The target is the central domain of a putative transcription elongation factor S-II (TFIIS) from Caenorhabditis elegans: TRLKSAQLLLSALRFGDMPQGTLDPEELAVQIEEKLYSVHRDTNKSYSAAVRSRIFNLRDKKNLALRENVLTGVVRAEKFATMTSEEMASAEIREMRDKFTKEAILEHQMSVQQGT

Its site is largely helical, with hydrophobic Leu8, Ile55 and Phe56 lying among charged residues, including Lys4, Lys45, Arg52 and Arg59. An adjoining loop carries Asp60, Lys61 and Lys62.

The first incumbent, or best design so far, is a 94-residue minibinder: ESLREELREALKVPPEAEKVMRPLRPIFEALAERLERISDEKLRERVRKIRLGRETFAELNEDADEDDAEDNADFLAEIWRQILREVREELAAQ

Folding the sequences together gives this model.
């Protein structure tokens, strides 16, 4: 069961293009699984649900930042294993990032047009 | 319209999960009446999440044994329950 979980996590980490500067996805999959087992203390229903929830979120094409952050070490494997579904889904964080970026660009564009 | 058709198709129950998903049908039917009150953007996101769940389920089931298949079906049902709960909370906030 644990080996299967690690293999599924690895497949999810490899789902898509590999960004530059990635850590070893095989090692990450093992580290994530090890933390999941430690937190849930068994291969019980909550362990299985947590594994599948992470796979689900890693495969989310509108949340590529999550997968990229895990692959590059920005989100450590141990942290990823303990994130809530809301934290992983990060629609709020993605929307907030997009809004902040748009506001910064707009302020810069306005300054350039008026200041010069 | 087209989005409603996408939702209907996304909610079709895979045969492997039908027993687990069957109790959720009345909740979905009750929610369907209220879906017109949800913005298209939010409905589109919910449909996308449902589709992602089905795609993940299909991947998990590709080489699943009986124990894995039960866990995979439970996972799919939980995604639907969570989405239904979120939609209900959103409608209640309006």
């Amino acid at each position: 069961t644990r080996l299967k979980s690690a293999q599924l996590l690895l497949s999810a980490l490899r789902f898509g293009d590999m960004p530059q500067g990635t850590l070893d996805p095989e090692e990450l999959a093992v580290q994530i699984e090890e933390k999941l087992y430690s937190v849930h203390r068994d291969t019980n229903k909550s362990y299985s649900a947590a594994v599948r929830s992470r796979i689900f979120n890693l495969r989310d094409k509108k949340n590529l930042a999550l997968r990229e952050n895990v692959l590059t070490g920005v989100v450590r494997a141990e942290k990823f294993a303990t994130m809530t579904s809301e934290e992983m889904a990060s629609a709020e964080i993605r929307e907030m990032r997009d809004k902040f970026t748009k506001e910064a660009i707009l302020e810069h564009q306005m300054s350039v047009q008026q200041g010069t | 319209e087209s989005l409603r058709e996408e939702l209907r198709e996304a909610l079709k129950v895979p045969p492997e999960a039908e027993k687990v998903m069957r109790p959720l049908r009345p909740i979905f039917e009750a929610l369907a009446e209220r879906l017109e009150r949800i913005s298209d953007e939010k409905l589109r996101e919910r449909v996308r999440k449902i589709r992602l769940g089905r795609e993940t389920f299909a991947e998990l089931n590709e080489d699943a044994d009986e124990d894995d298949a039960e866990d995979n079906a439970d996972f799919l049902a939980e995604i639907w329950r969570q989405i239904l709960r979120e939609v209900r909370e959103e409608l209640a906030a309006q």

All structures and outcomes here are computed rather than measured, with each substitution judged from a predicted complex.

Is there any binding benefit from L52R, where the binder's helix 3 leucine rests against target Phe56, Arg59 and Asp60? No benefit and no harm are predicted, so the incumbent stays. Arginine still touches Phe56, hydrogen-bonds to its backbone and forms a salt bridge with Asp60, perhaps offsetting lost packing against Arg59.

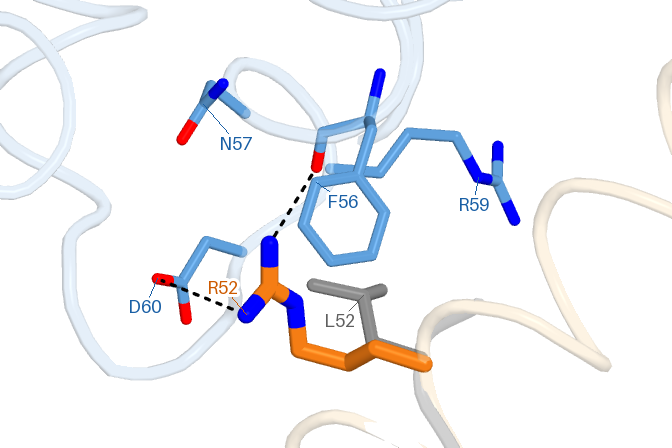
L52R beside target Phe56, Arg59 and Asp60, with the old side chain gray, the new orange and target residues blue. Each close-up shows one of several predicted models, with close polar atoms joined by dashes; the discussion ignores those that don't recur across predictions.

Weaker or stronger: the binder with T56I, replacing a helix 3 threonine that touches target Phe56? Stronger, by prediction, and this design becomes the incumbent. Isoleucine reaches target Ile55 and Arg59 as well as Phe56. A larger, wholly nonpolar side chain probably suits this hydrophobic patch better than one bearing a hydroxyl.

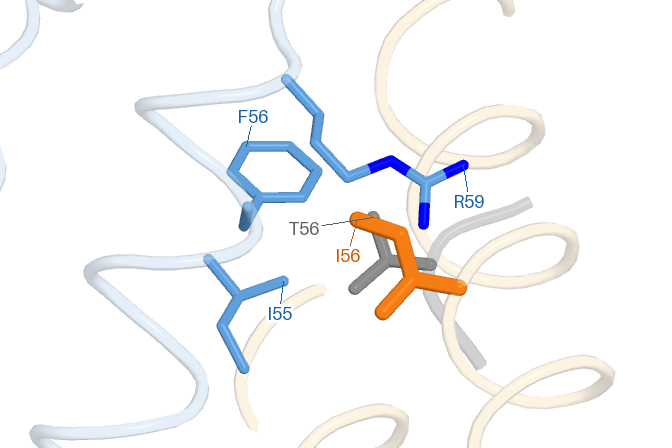
T56I with target Ile55, Phe56 and Arg59.

Binder Glu1 has no steady target contact, while on helix 3, Arg48 meets target Asp60 and Lys62, and Lys49 meets Phe56. Does combining E1M, R48D and K49R reduce binding? No, predicted binding holds, and the incumbent remains. Met1 stays uninvolved, Asp48 pairs with target Lys61, and Arg49 touches Asp60 but nears the like-charged Lys62. Gains and losses may cancel.

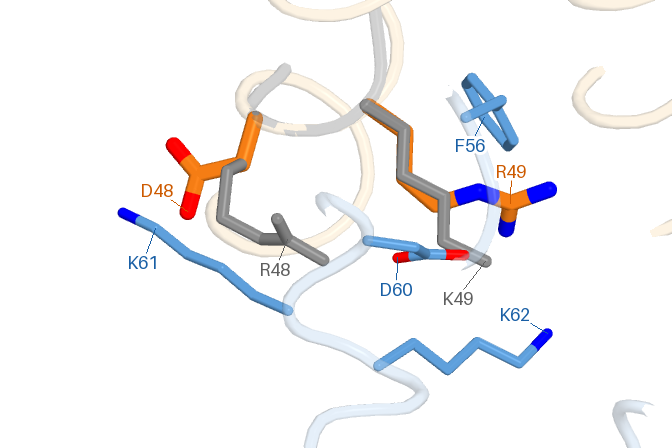
R48D and K49R near target Phe56, Asp60, Lys61 and Lys62, with the old binder overlaid on the new pose.

Does binding benefit from R48D alone, replacing the arginine that forms a salt bridge with target Asp60? No, it is a predicted liability and is dropped. Aspartate only grazes target Lys61, and binder Ile56 and Leu60 lose some packing. The previous design's other substitutions, most plausibly K49R, may have compensated for the missing Asp60 contact.

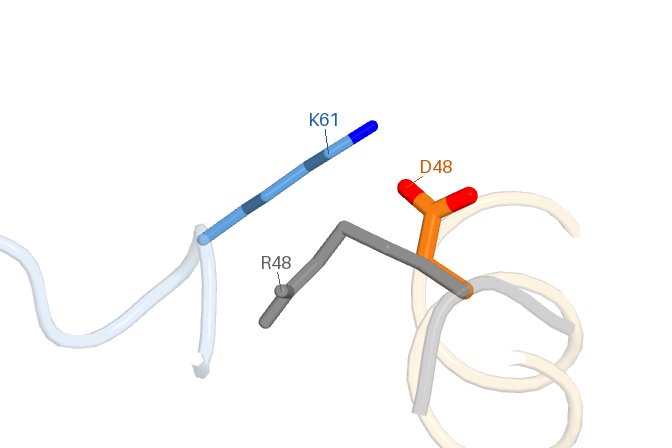
R48D near target Lys61, with the old binder overlaid.

Is binding weaker or stronger with E1M at the binder's amino terminus plus M21F and E29A in helix 2, all positions without steady target contact? Stronger in the model, and all three carry forward. None of the new residues engages the target, so contacts do not explain the gain, and no single substitution can take credit.

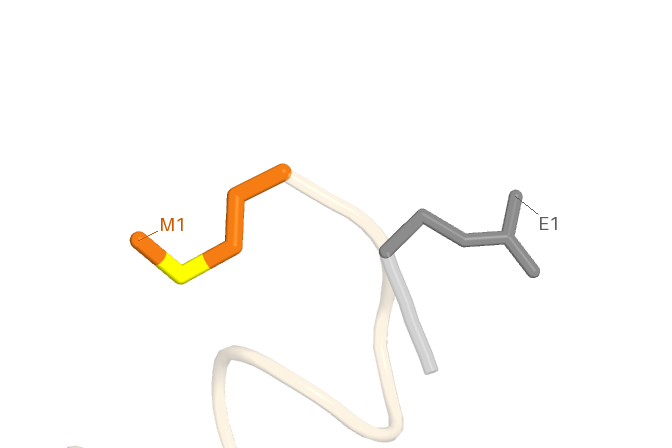
E1M, with no target residue close enough to draw.

Does L84R, at a helix 4 position with no steady target contact, reduce binding? No, it slightly increases predicted binding and joins the incumbent. The arginine finds no target partner either, leaving this small gain unexplained.

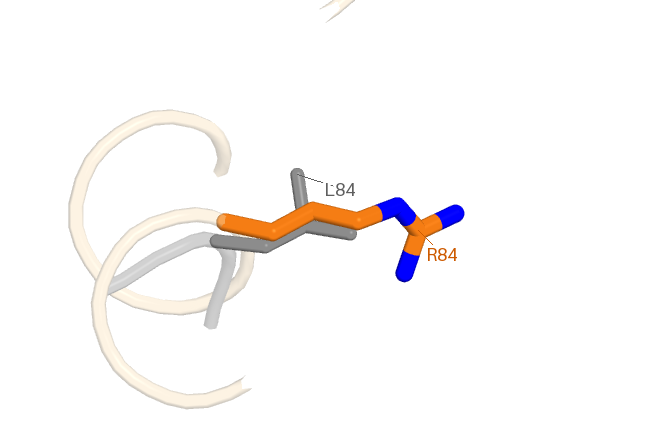
L84R, with no target residue within drawing range.

Any binding benefit from E55D, shortening a helix 3 glutamate paired with target Arg59? Neither benefit nor harm is computed, so Glu55 stays. Aspartate loses the salt bridge, suggesting that this pairing contributes little, perhaps because binder Glu59 also engages that arginine.

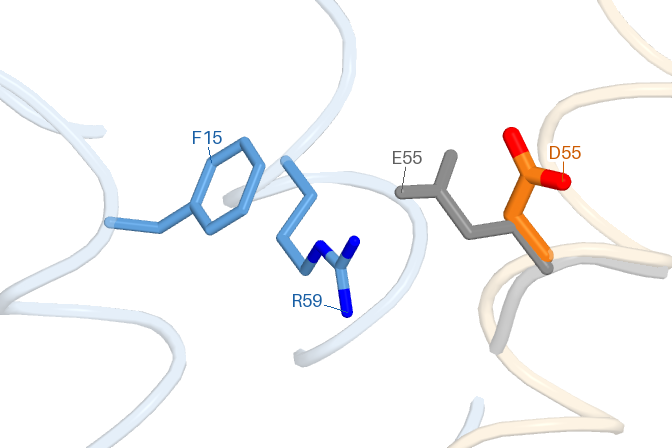
E55D near target Phe15 and Arg59.

Weaker or stronger: the binder with L52K, replacing the leucine against target Phe56, Arg59 and Asp60? Far weaker, as modelled, and leucine is retained. Lysine touches Phe56 and Arg59 and hydrogen-bonds to the latter's backbone, while binder Ile56 loses target Ile55. Unlike arginine, it forms no salt bridge with Asp60, so its charge may be partly buried without compensation.

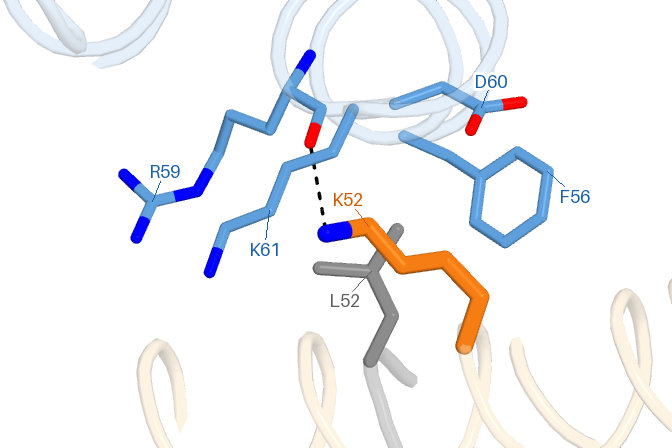
L52K among target Phe56, Arg59, Asp60 and Lys61.

Binder Asp71, on helix 4, pairs with target Lys45 and hydrogen-bonds to Ser48. Does D71Y reduce binding? No, binding is expected to hold, and the incumbent is unchanged. Tyrosine lies against target Lys45, Ser48 and Arg52, apparently trading polar bonds for packing of similar value.

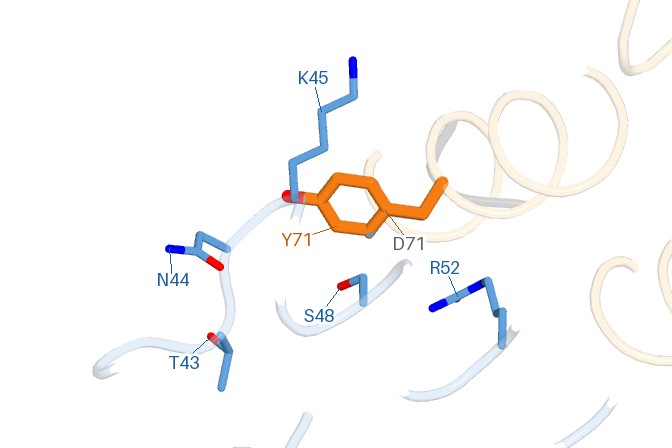
D71Y with target Lys45, Ser48 and Arg52.

Is anything gained from K49F, where the binder's lysine leans on target Phe56? The prediction shows no gain and no loss, so Lys49 stays. Phenylalanine touches the same ring, suggesting that lysine's hydrocarbon stem already supplies adequate packing.

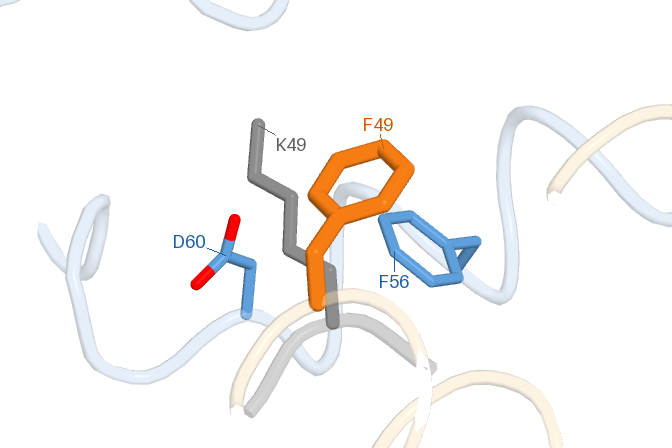
K49F beside target Phe56 and Asp60.

Is the binder weaker or stronger with I79W, enlarging a helix 4 residue that touches target Phe56? It is predicted to bind far more weakly and is discarded. Tryptophan still contacts Phe56, but binder Lys49 and Leu52 no longer do. Its bulk probably disrupts the close fit around that ring.

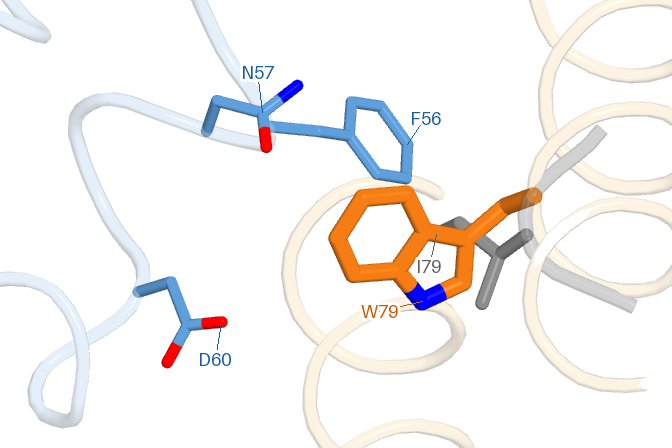
I79W near target Phe56, Asn57 and Asp60, with the old binder overlaid.

Does D71W, replacing the aspartate bonded to target Lys45 and Ser48, reduce binding? Yes, predicted binding falls sharply, and Asp71 is kept. Tryptophan contacts target Lys4, Leu8 and Arg52, the binder shifts, and helix 3 loses contacts with Ile55 and Arg59. The double ring may be too large for a space that accommodates tyrosine.

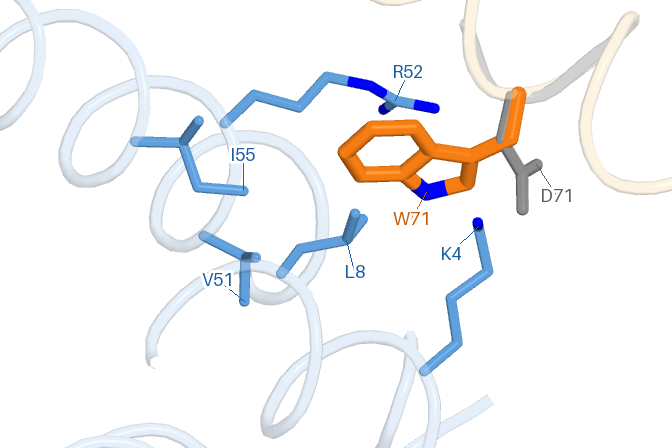
D71W near target Lys4, Leu8 and Arg52, with the old binder overlaid.

Binder Lys49 and Leu52 both touch target Phe56, and helix 4's Asn72 hydrogen-bonds to target Arg52. Any binding benefit from K49M, L52W and N72A together? None: the set is a severe predicted liability and is dropped. The binder cannot be placed reliably, so its new contacts are unknown. Crowding or the lost hydrogen bond could contribute, but the effects cannot be separated.

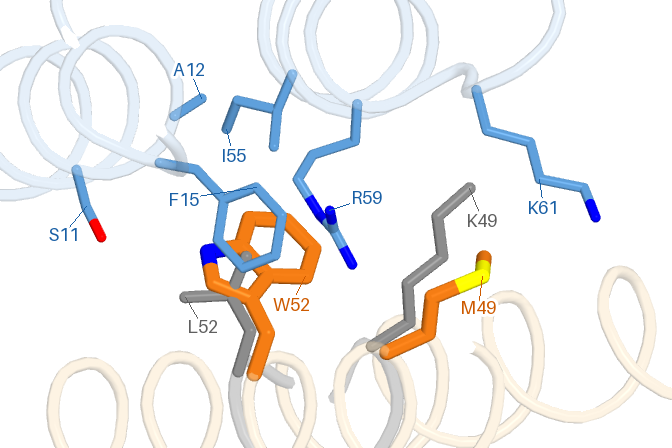
L52W and K49M with target Phe15, Ile55, Arg59 and Lys61, with the old binder overlaid.

Weaker or stronger: the binder with K49H, changing the lysine beside target Phe56? Neither, by prediction, so the incumbent stands. Histidine keeps that contact and adds a hydrogen bond to target Asp60, while salt bridges elsewhere lapse. As with phenylalanine, the position appears tolerant.

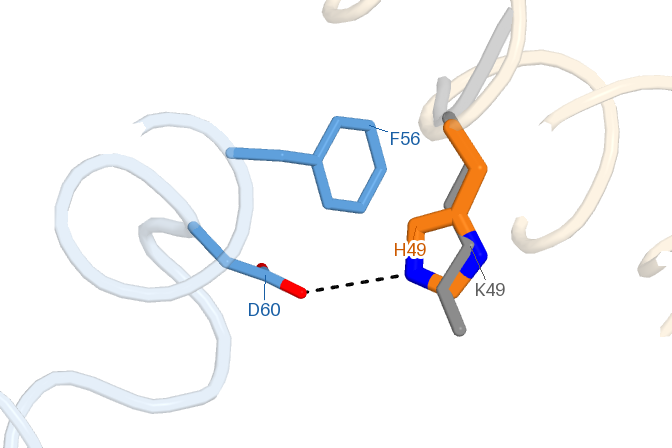
K49H with target Phe56 and Asp60.

Does I56V, trimming the isoleucine against target Ile55, Phe56 and Arg59, reduce binding? No, modelled binding holds, though isoleucine stays in the incumbent. Valine loses Ile55 but keeps the other contacts, so a smaller branched, nonpolar side chain seems sufficient.

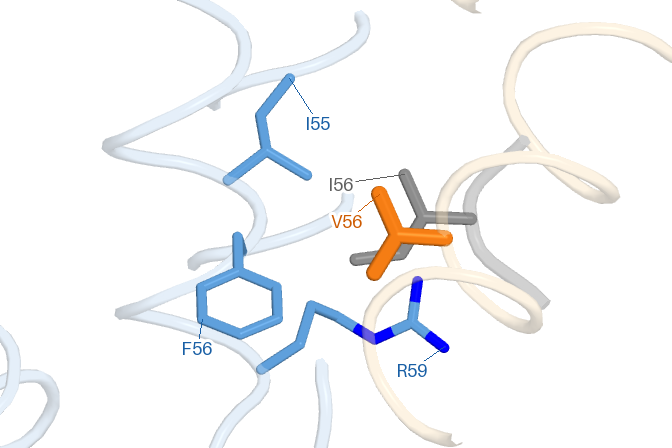
I56V beside target Ile55, Phe56 and Arg59.

Is there any benefit from I56G, removing that side chain from target Ile55, Phe56 and Arg59 altogether? None: it is a major predicted liability and is not adopted. No dependable binding arrangement emerges. Glycine probably sacrifices central packing and may also loosen helix 3.

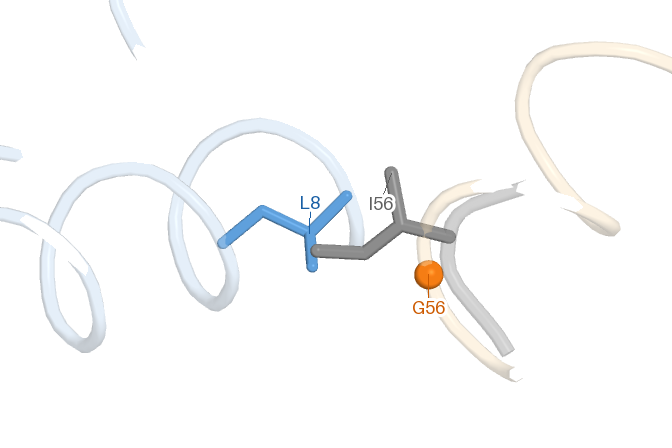
I56G near target Leu8, with the old binder overlaid.

The best design overall carries E1M, M21F, E29A, T56I and L84R: MSLREELREALKVPPEAEKVFRPLRPIFAALAERLERISDEKLRERVRKIRLGREIFAELNEDADEDDAEDNADFLAEIWRQIRREVREELAAQ

It is predicted to bind far better than the starting design, with moderate confidence in the modelled interface.

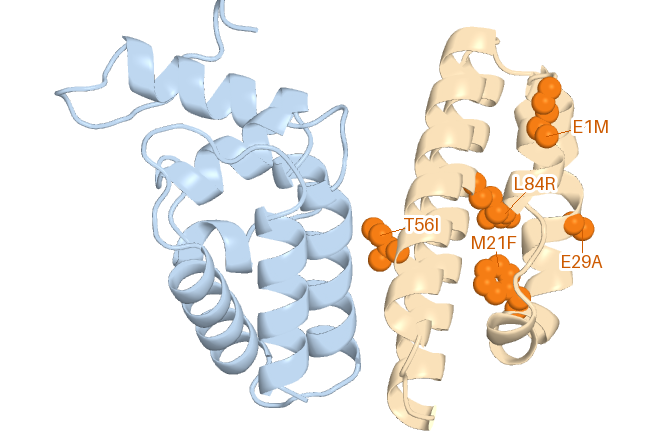
The final complex, with the target pale blue, the binder pale orange and the substituted side chains as orange spheres.

For this target, the predictions favor a close-fitting hydrophobic cluster around its Phe56, supplied by binder Leu52 and Ile56 on helix 3 and Phe75 and Ile79 on helix 4. Binder position 56 does best with a branched, nonpolar side chain, either isoleucine or valine. Position 52 accepts leucine or an arginine that reaches target Asp60, while position 49 tolerates lysine, phenylalanine or histidine.

Around this cluster, the favored design complements the target's charges. Binder Arg48 pairs with target Asp60, binder Asn72 hydrogen-bonds to target Arg52, and acidic side chains meet target Lys4, Lys45, Arg59 and Lys62, although the salt bridges from binder positions 55 and 71 appear dispensable. The predictions argue against glycine at binder position 56, lysine at 52, aspartate at 48 on its own, and tryptophan at 71 or 79.